Designing a minibinder against an SMc04008-like domain-containing protein

The target is an SMc04008-like domain-containing protein from Erythrobacteraceae.

Target sequence: MDTNTDTLDQLPDDVAAAAFRRLVRHLQHRHDAQNIDLMGLSGFCRNCLADWILDAGFEGDKADARELIHGMPQNEWKATRQTPATDEQLARMKESVAKNRVE

Starting binder sequence: PSWFERVQEALEEFLAEEERIRRAGESSEPLKRKIRETAKRLIAEAEALESAEREREENMAERYLKEKFFEAMDRGDEGASSVVARFWYYLGI

Predicted starting complex, target first:
Amino acid sequence: MDTNTDTLDQLPDDVAAAAFRRLVRHLQHRHDAQNIDLMGLSGFCRNCLADWILDAGFEGDKADARELIHGMPQNEWKATRQTPATDEQLARMKESVAKNRVE
Amino acid sequence: PSWFERVQEALEEFLAEEERIRRAGESSEPLKRKIRETAKRLIAEAEALESAEREREENMAERYLKEKFFEAMDRGDEGASSVVARFWYYLGI
């Protein structure tokens, strides 16, 4: 069986955009999902999504991008939603971030 | 000192303190709190910067922290990598 080596580019832009907006809105709703846990699980978090839209050409600055992704100013998120990191969360994040280096 | 320089100075102090605490067998809980409190203060200071300056300073700090994190990971320094990761996480850059 021939495997697909790059099928994501076949996704129409309007479909990809709609799905991305749904992802972001879902993460905004799930304000209980800590950035450190997202990092530990998958190696990316809301800050990463903000970086990615900037890389893709979003016209705002970093603060604008982070606010868009979080659904509020980032410093408000840190004050009202972010909890102190546990040692377990930090250990998981460290391992996960190390795996992001694809060399 | 610039905002980026203050991030560098803070990290250097944390790393030195971690080494002292580890050699002395002392609790790291005070250092963990200091890192969080310092990051919170630095973020508040960054909010006072002009937008373009803030972006430049935060980009430099992000690159620096990433470099320090991987340097510590590559040499197997669990204490150092944990300090860098914690400071980086709370800064959110």
């Amino acid at each position: 069986m021939d495997t697909n080596t790059d099928t994501l580019d076949q996704l129409p832009d309007d479909v990809a955009a709609a799905a991305f907006r749904r992802l972001v809105r879902h993460l905004q709703h799930r304000h209980d999902a800590q950035n450190i846990d997202l990092m530990g699980l998958s190696g990316f978090c809301r800050n990463c999504l903000a970086d990615w839209i900037l890389d893709a050409g979003f016209e705002g600055d970093k603060a604008d991008a982070r606010e868009l992704i979080h659904g509020m100013p980032q410093n408000e998120w840190k004050a009202t939603r972010q909890t102190p990191a546990t040692d377990e969360q930090l250990a998981r994040m460290k391992e996960s971030v190390a795996k992001n280096r694809v060399e | 000192p610039s905002w980026f320089e203050r991030v560098q100075e803070a990290l250097e102090e944390f790393l030195a303190e971690e080494e002292r605490i580890r050699r002395a067998g002392e609790s790291s809980e005070p250092l963990k709190r200091k890192i969080r409190e310092t990051a919170k203060r630095l973020i508040a200071e960054a909010e006072a910067l002009e937008s373009a300056e803030r972006e430049r300073e935060e980009n430099m700090a992000e690159r620096y922290l990433k470099e320090k994190f991987f340097e510590a990971m590559d040499r197997g320094d669990e204490g150092a990598s944990s300090v860098v990761a914690r400071f980086w996480y709370y800064l959110g850059i």

The structures here are computed rather than measured, and every verdict on binding is a prediction drawn from scoring a modeled interface.

Round 1. Swapping L91->E and G92->W at the end of the binder's fourth helix leaves predicted binding about level. Position 91 loses its backbone hydrogen bond to target K78. Glycine 92 bonds to target N47, R66 and Q74, whereas tryptophan keeps only the N47 bond and rests against target M39, C45, N47 and C48. New packing may offset the lost bonds, and the starting sequence remains the working design.

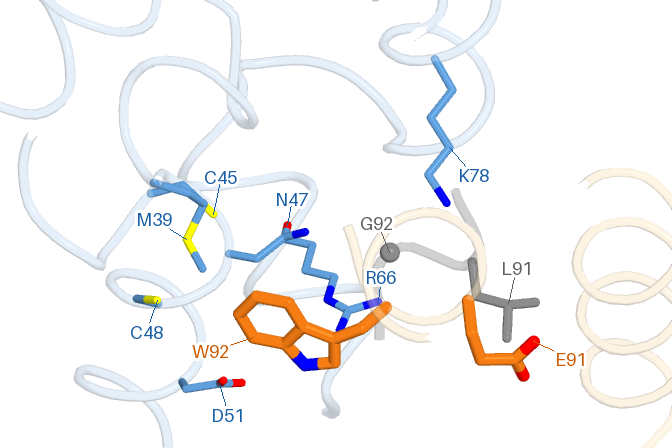
G92->W and L91->E near target M39, N47, R66 and K78, with old side chains gray, new ones orange and target residues blue. In every panel, a dashed line is a polar contact in that particular model; some don't hold up in repeat predictions, and the text doesn't count them.

Round 2. With E58->L in the third helix and S81->E and A85->R in the fourth, the design is expected to be a far weaker binder. The original residues supply a salt bridge to target R66, a hydrogen bond to target K94 and packing against target L90 and K94, respectively. The variant cannot be placed reliably, so crowding by the long arginine is only a guess.

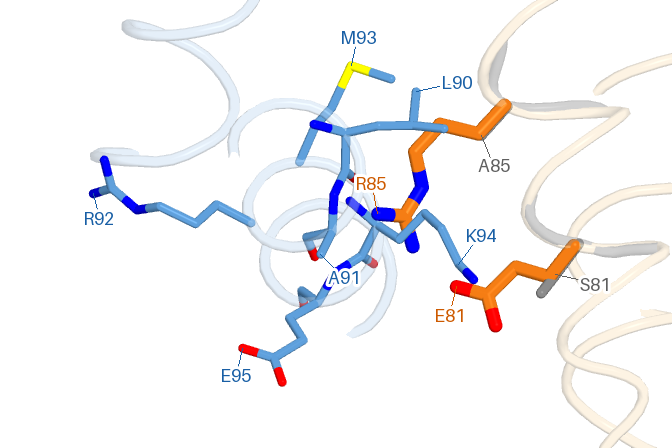
A85->R and S81->E beside target L90 and K94, with the variant laid onto the earlier design's pose.

Round 3. The swaps K32->S, S82->K and Y90->W are predicted to be very harmful together. Serine gives up the salt bridge to target D87, and lysine replaces a hydrogen bond to target K94 with a potentially repulsive positive charge. Tryptophan still covers target P84 but lacks tyrosine's bond to the backbone of target A85. Any of these polar losses could matter.

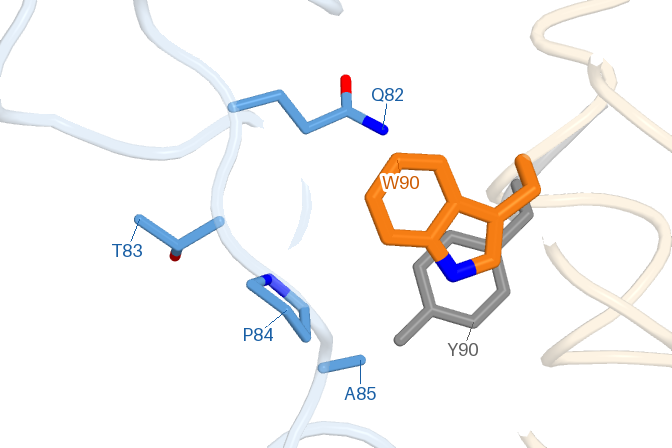
Y90->W beside target Q82, T83, P84 and A85.

Round 4. Combining N59->F and A85->W gives a design that is inferior by the score. Phenylalanine cannot keep asparagine's hydrogen bond to target K62. Where alanine tucks against target L90 and K94, tryptophan bonds to the L90 backbone and spreads over target M93, K94 and V97. The binder's second helix meanwhile loses contact with target N75 and P84, so the extra bulk may shift how it sits.

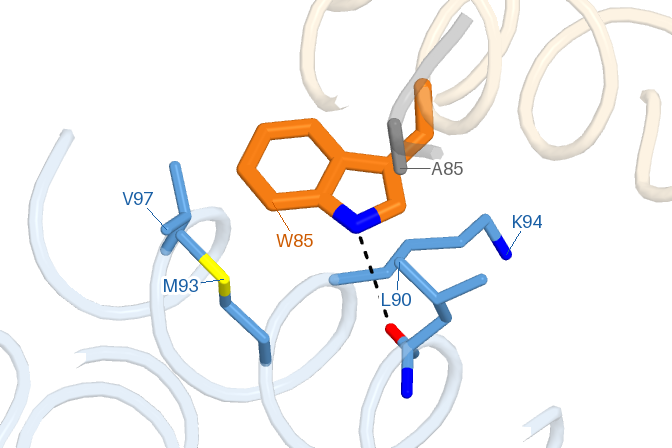
A85->W among target L90, M93, K94 and V97.

Round 5. E47->M and E78->Y are predicted to be harmless, though no gain. Methionine stays against target N75 without glutamate's hydrogen bond, and position 78 trades its salt bridge with target K94 for a backbone hydrogen bond. Neither acid seems essential when its replacement keeps some contact. The working design is still the starting one.

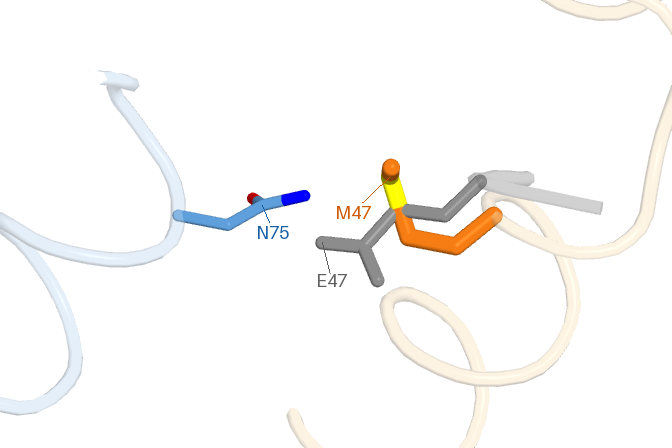
E47->M next to target N75.

Round 6. With R36->W in the second helix and I93->M at the binder's tail, predicted binding is stronger. Arginine packs only against target P84, while tryptophan lies along Q82, T83 and P84 of that target loop. A broad, flat ring suits a surface of proline and backbone. Isoleucine 93 only grazes target R66 and methionine finds no stable partner, so tryptophan is the likelier contributor, though it is not tested alone. Binder I43 and W88 also gain packing, against target K78 and V97 respectively. Both swaps enter the working design.

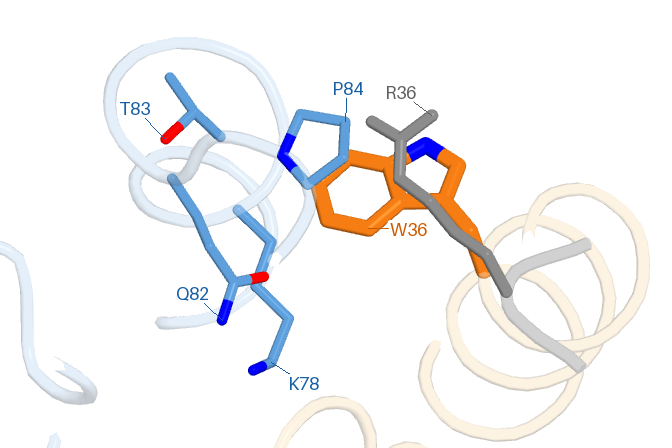
R36->W beside target K78, Q82, T83 and P84.

Round 7. The variant carrying I21->A, W36->R and S81->A is far inferior by the score. Arginine shrinks the loop contact back to target P84 alone, and alanine 81 has no hydroxyl to offer target K94. Binder position 21 has no steady target contact either way, so any effect there is probably on the fold. The result fits a useful role for binder W36 without isolating it.

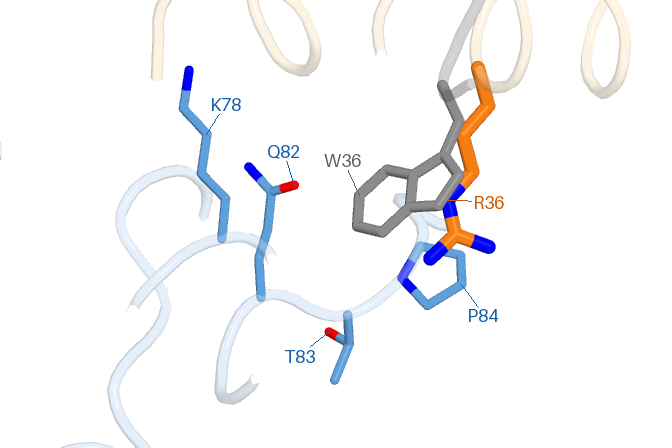
W36->R with target K78 and the Q82 to P84 loop.

Round 8. After F70->L, R86->K and G92->A, predicted binding is weaker. Leucine keeps target R101 but leaves target V97 and A98, which the larger ring covers. Lysine still leans on target L90, yet loses arginine's salt bridge to target D87 and its bond to the backbone of target A85, suggesting that charge alone cannot replace the branched guanidinium group. Alanine 92 keeps the backbone bond to target N47 and drops the one to target R66. The cost may be shared.

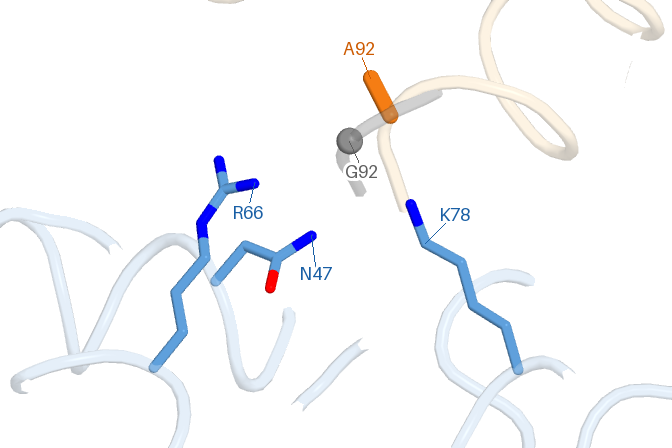
G92->A near target N47, R66 and K78.

Round 9. K40->R, S51->R and E57->Q together yield what is expected to be a stronger binder. Lysine 40 has no lasting partner, while arginine reaches the backbone of target K78. In the third helix, serine's hydrogen bond to target D61 gives way to salt bridges with target D61 and D64, a natural match of arginine to an acidic patch. Position 57 stays out of contact, so the two arginines probably explain the gain. All three swaps are carried forward.

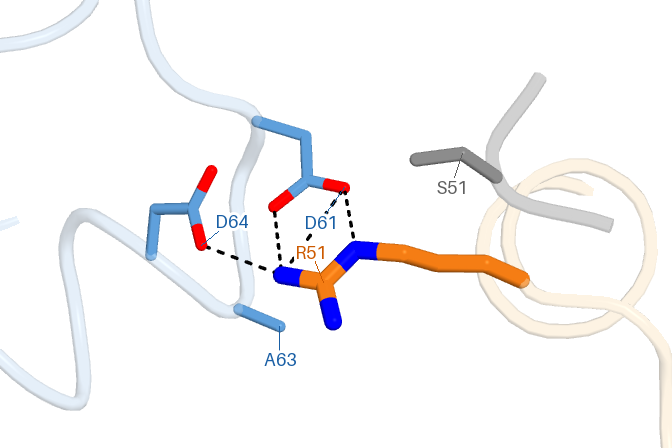
S51->R beside target D61, A63 and D64.

Round 10. The set F70->L, E78->K and L91->K is predicted to be very harmful. Leucine 70 again loses target V97. Reversing the charge at position 78 breaks the salt bridge to target K94, and since neutral tyrosine is tolerated there in round 5, repulsion may matter more than the missing bridge. Lysine 91 retains the backbone bond to target K78 but brings another positive charge toward a lysine.

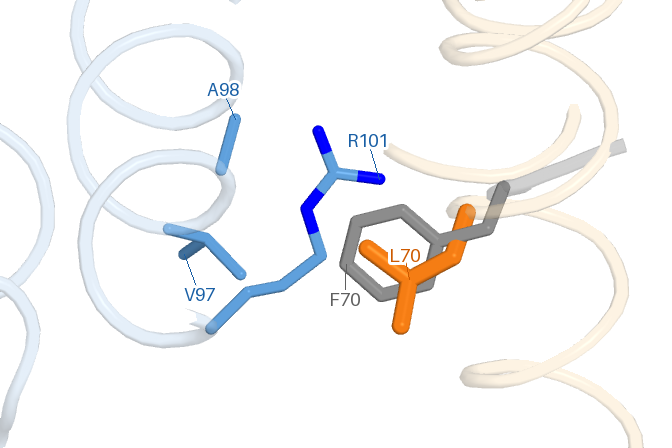
F70->L beside target V97, A98 and R101.

Round 11. M73->Y and S81->G make no real difference by the score. Tyrosine settles against target A98, which methionine only brushes, while glycine forfeits serine's hydrogen bond to target K94. Either the effects cancel or both are small, which makes that lost bond a doubtful sole cause for round 7. Neither swap is kept.

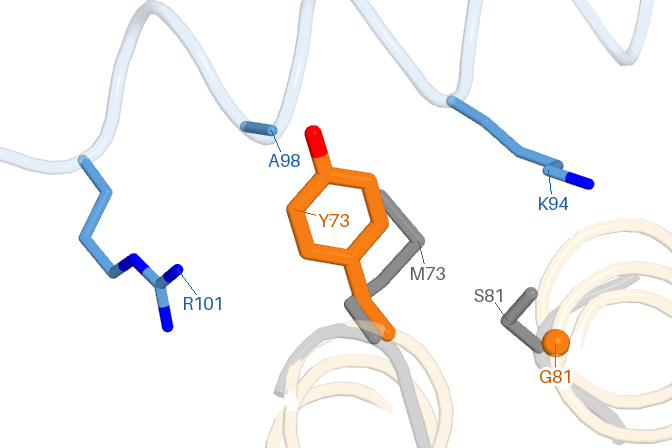
M73->Y and S81->G near target K94, A98 and R101.

Round 12. With W36->V, Y89->V and G92->D, predicted binding is far weaker. Valine 36 lets go of the target's Q82 to P84 loop. Tyrosine 89 spans target N35, I36, Q82, A85 and M93, whereas valine reaches just target I36 and L90. Aspartate 92 adds a salt bridge and a backbone bond to target R66, apparently too little to repay the removal of two large rings.

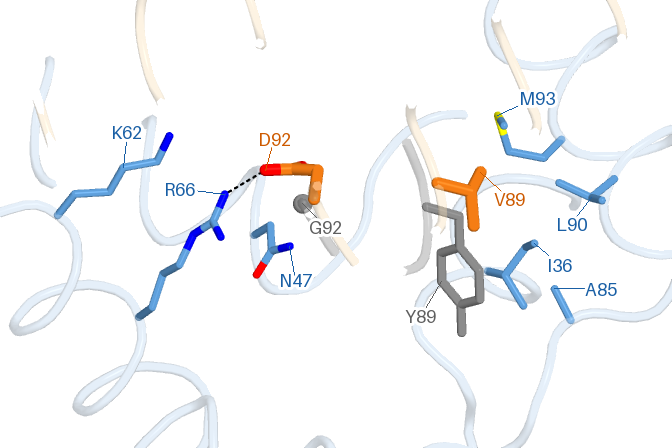
Y89->V and G92->D among target I36, N47, R66, L90 and M93.

Round 13. Making S82->L and Y90->R in the fourth helix leaves the design far inferior by the score. Leucine touches target K94 but cannot accept its hydrogen bond as serine does. Arginine bonds to target Q82, abandoning tyrosine's packing on target P84 and A85 and its bonds to target K78 and A85. As in round 3, these two positions change together, so their shares cannot be separated.

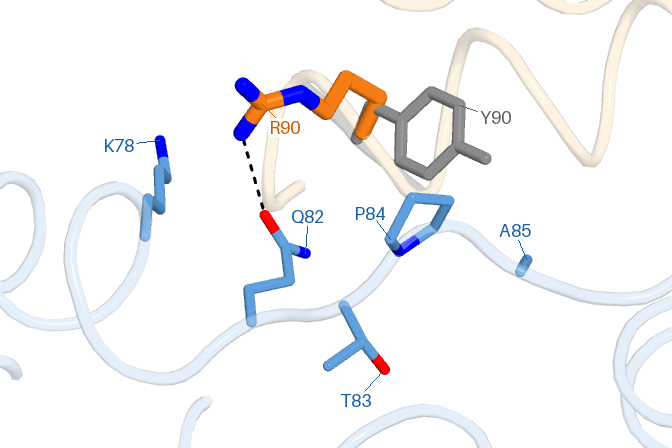
Y90->R beside target K78, Q82, P84 and A85.

Round 14. A design with K32->R, W36->R and R51->S is expected to be a much weaker binder. Position 32 preserves its salt bridge to target D87. The other two swaps restore starting residues, giving up the ring's packing on target Q82 and T83 and the salt bridges to target D61 and D64. Those losses are the likely cause, in agreement with rounds 6 and 9.

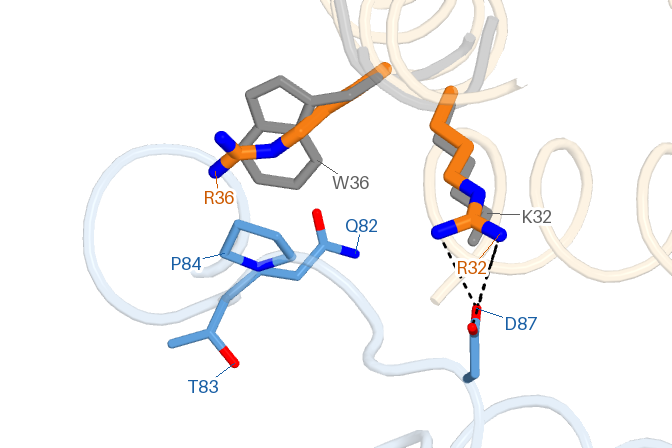
W36->R and K32->R along target Q82, T83, P84 and D87.

Round 15. R40->F, Y89->V and M93->H are predicted to be harmful as a group. Phenylalanine lies against target K78 instead of bonding to its backbone, and valine retains only target I36 and M93 from tyrosine's broad footprint. In the current working design, the binder's terminal methionine makes backbone bonds to target N35 and Q74 and contacts target M39 and M93. Histidine keeps target N35 and M39 and adds target C45. The missing tyrosine, shared with round 12, is a plausible main cause.

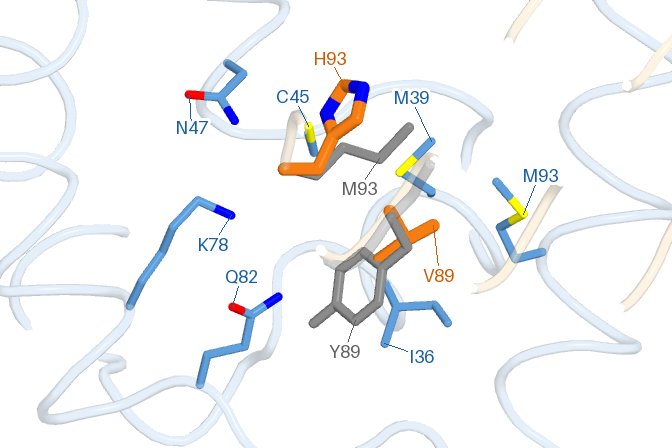
M93->H and Y89->V near target I36, M39, C45 and M93.

Round 16. With N59->D, F69->H and M93->L, predicted binding is essentially unchanged. Aspartate turns the hydrogen bond with target K62 into a salt bridge, while histidine keeps phenylalanine's contact with target K94 but not target V97. Leucine loses the tail's contacts and merely skims target N47 and R66. The new bridge may compensate, or the lost contacts may count for little. The working design stays as it is.

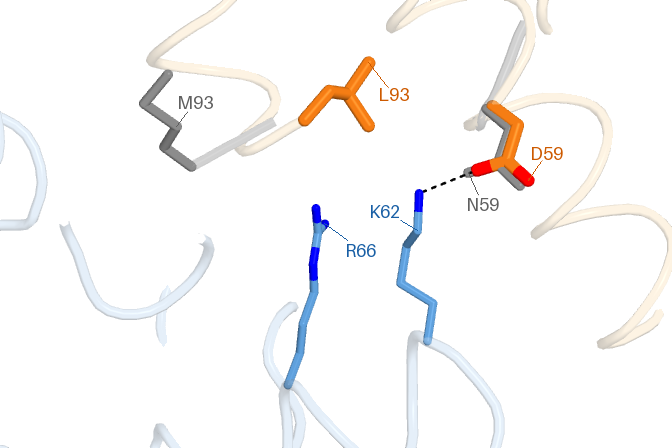
M93->L and N59->D near target K62 and R66, with the old binder laid onto the new pose.

Round 17. The pair R40->E and R86->H is far inferior by the score. Glutamate's side chain cannot donate arginine's hydrogen bond to the backbone of target K78. Histidine, shorter and mostly neutral, stays against target L90 but loses the links to target D87 and A85, just as lysine does in round 8. Arginine's reach and hydrogen bond donors seem to matter at one or both sites.

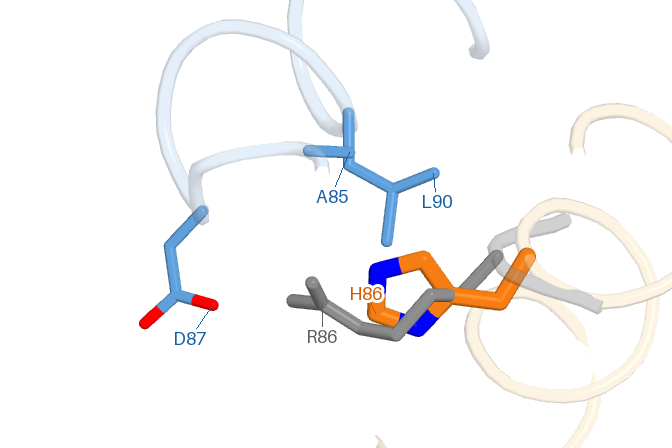
R86->H beside target A85, D87 and L90.

The best design overall comes from round 9. It carries R36->W, K40->R, S51->R, E57->Q and I93->M, has a confidently modeled interface, and is expected to be a far stronger binder than the starting design.

Final binder sequence: PSWFERVQEALEEFLAEEERIRRAGESSEPLKRKIWETARRLIAEAEALERAERERQENMAERYLKEKFFEAMDRGDEGASSVVARFWYYLGM

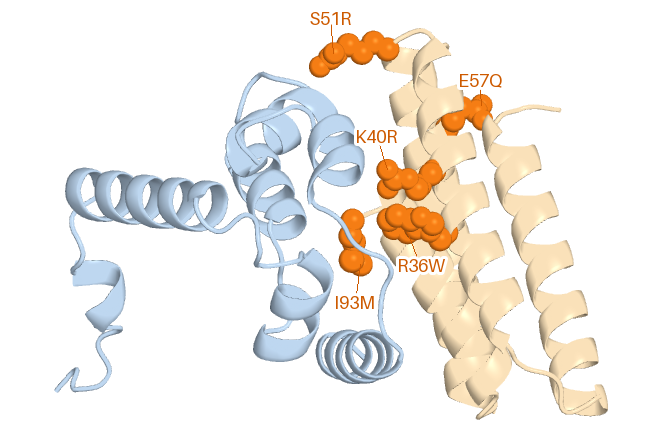
The whole final complex, with the target pale blue, the binder pale orange and side chains that differ from the start as orange spheres.

The predictions favor aromatic side chains around the target's Q82 to A85 loop: tryptophan at binder position 36 and tyrosines at 89 and 90. They also favor phenylalanine at binder position 70, against target V97 and R101. Arginine is preferred at binder position 51 for target D61 and D64, at 86 for target D87 and the nearby backbone, and at 40 for the backbone of target K78. Facing target L90 and K94, the favored designs keep the small binder residues S82 and A85. Since the swaps always come in groups, each of these preferences is an inference.

Binder positions 47, 59, 69, 73, 78, 81 and 91 to 93 each accept at least one alternative with little predicted change. What the predictions disfavor is shrinking the rings at binder positions 36, 70 and 89, replacing the interface arginines, and putting bulk at 82 or 85 or new positive charge next to target K94.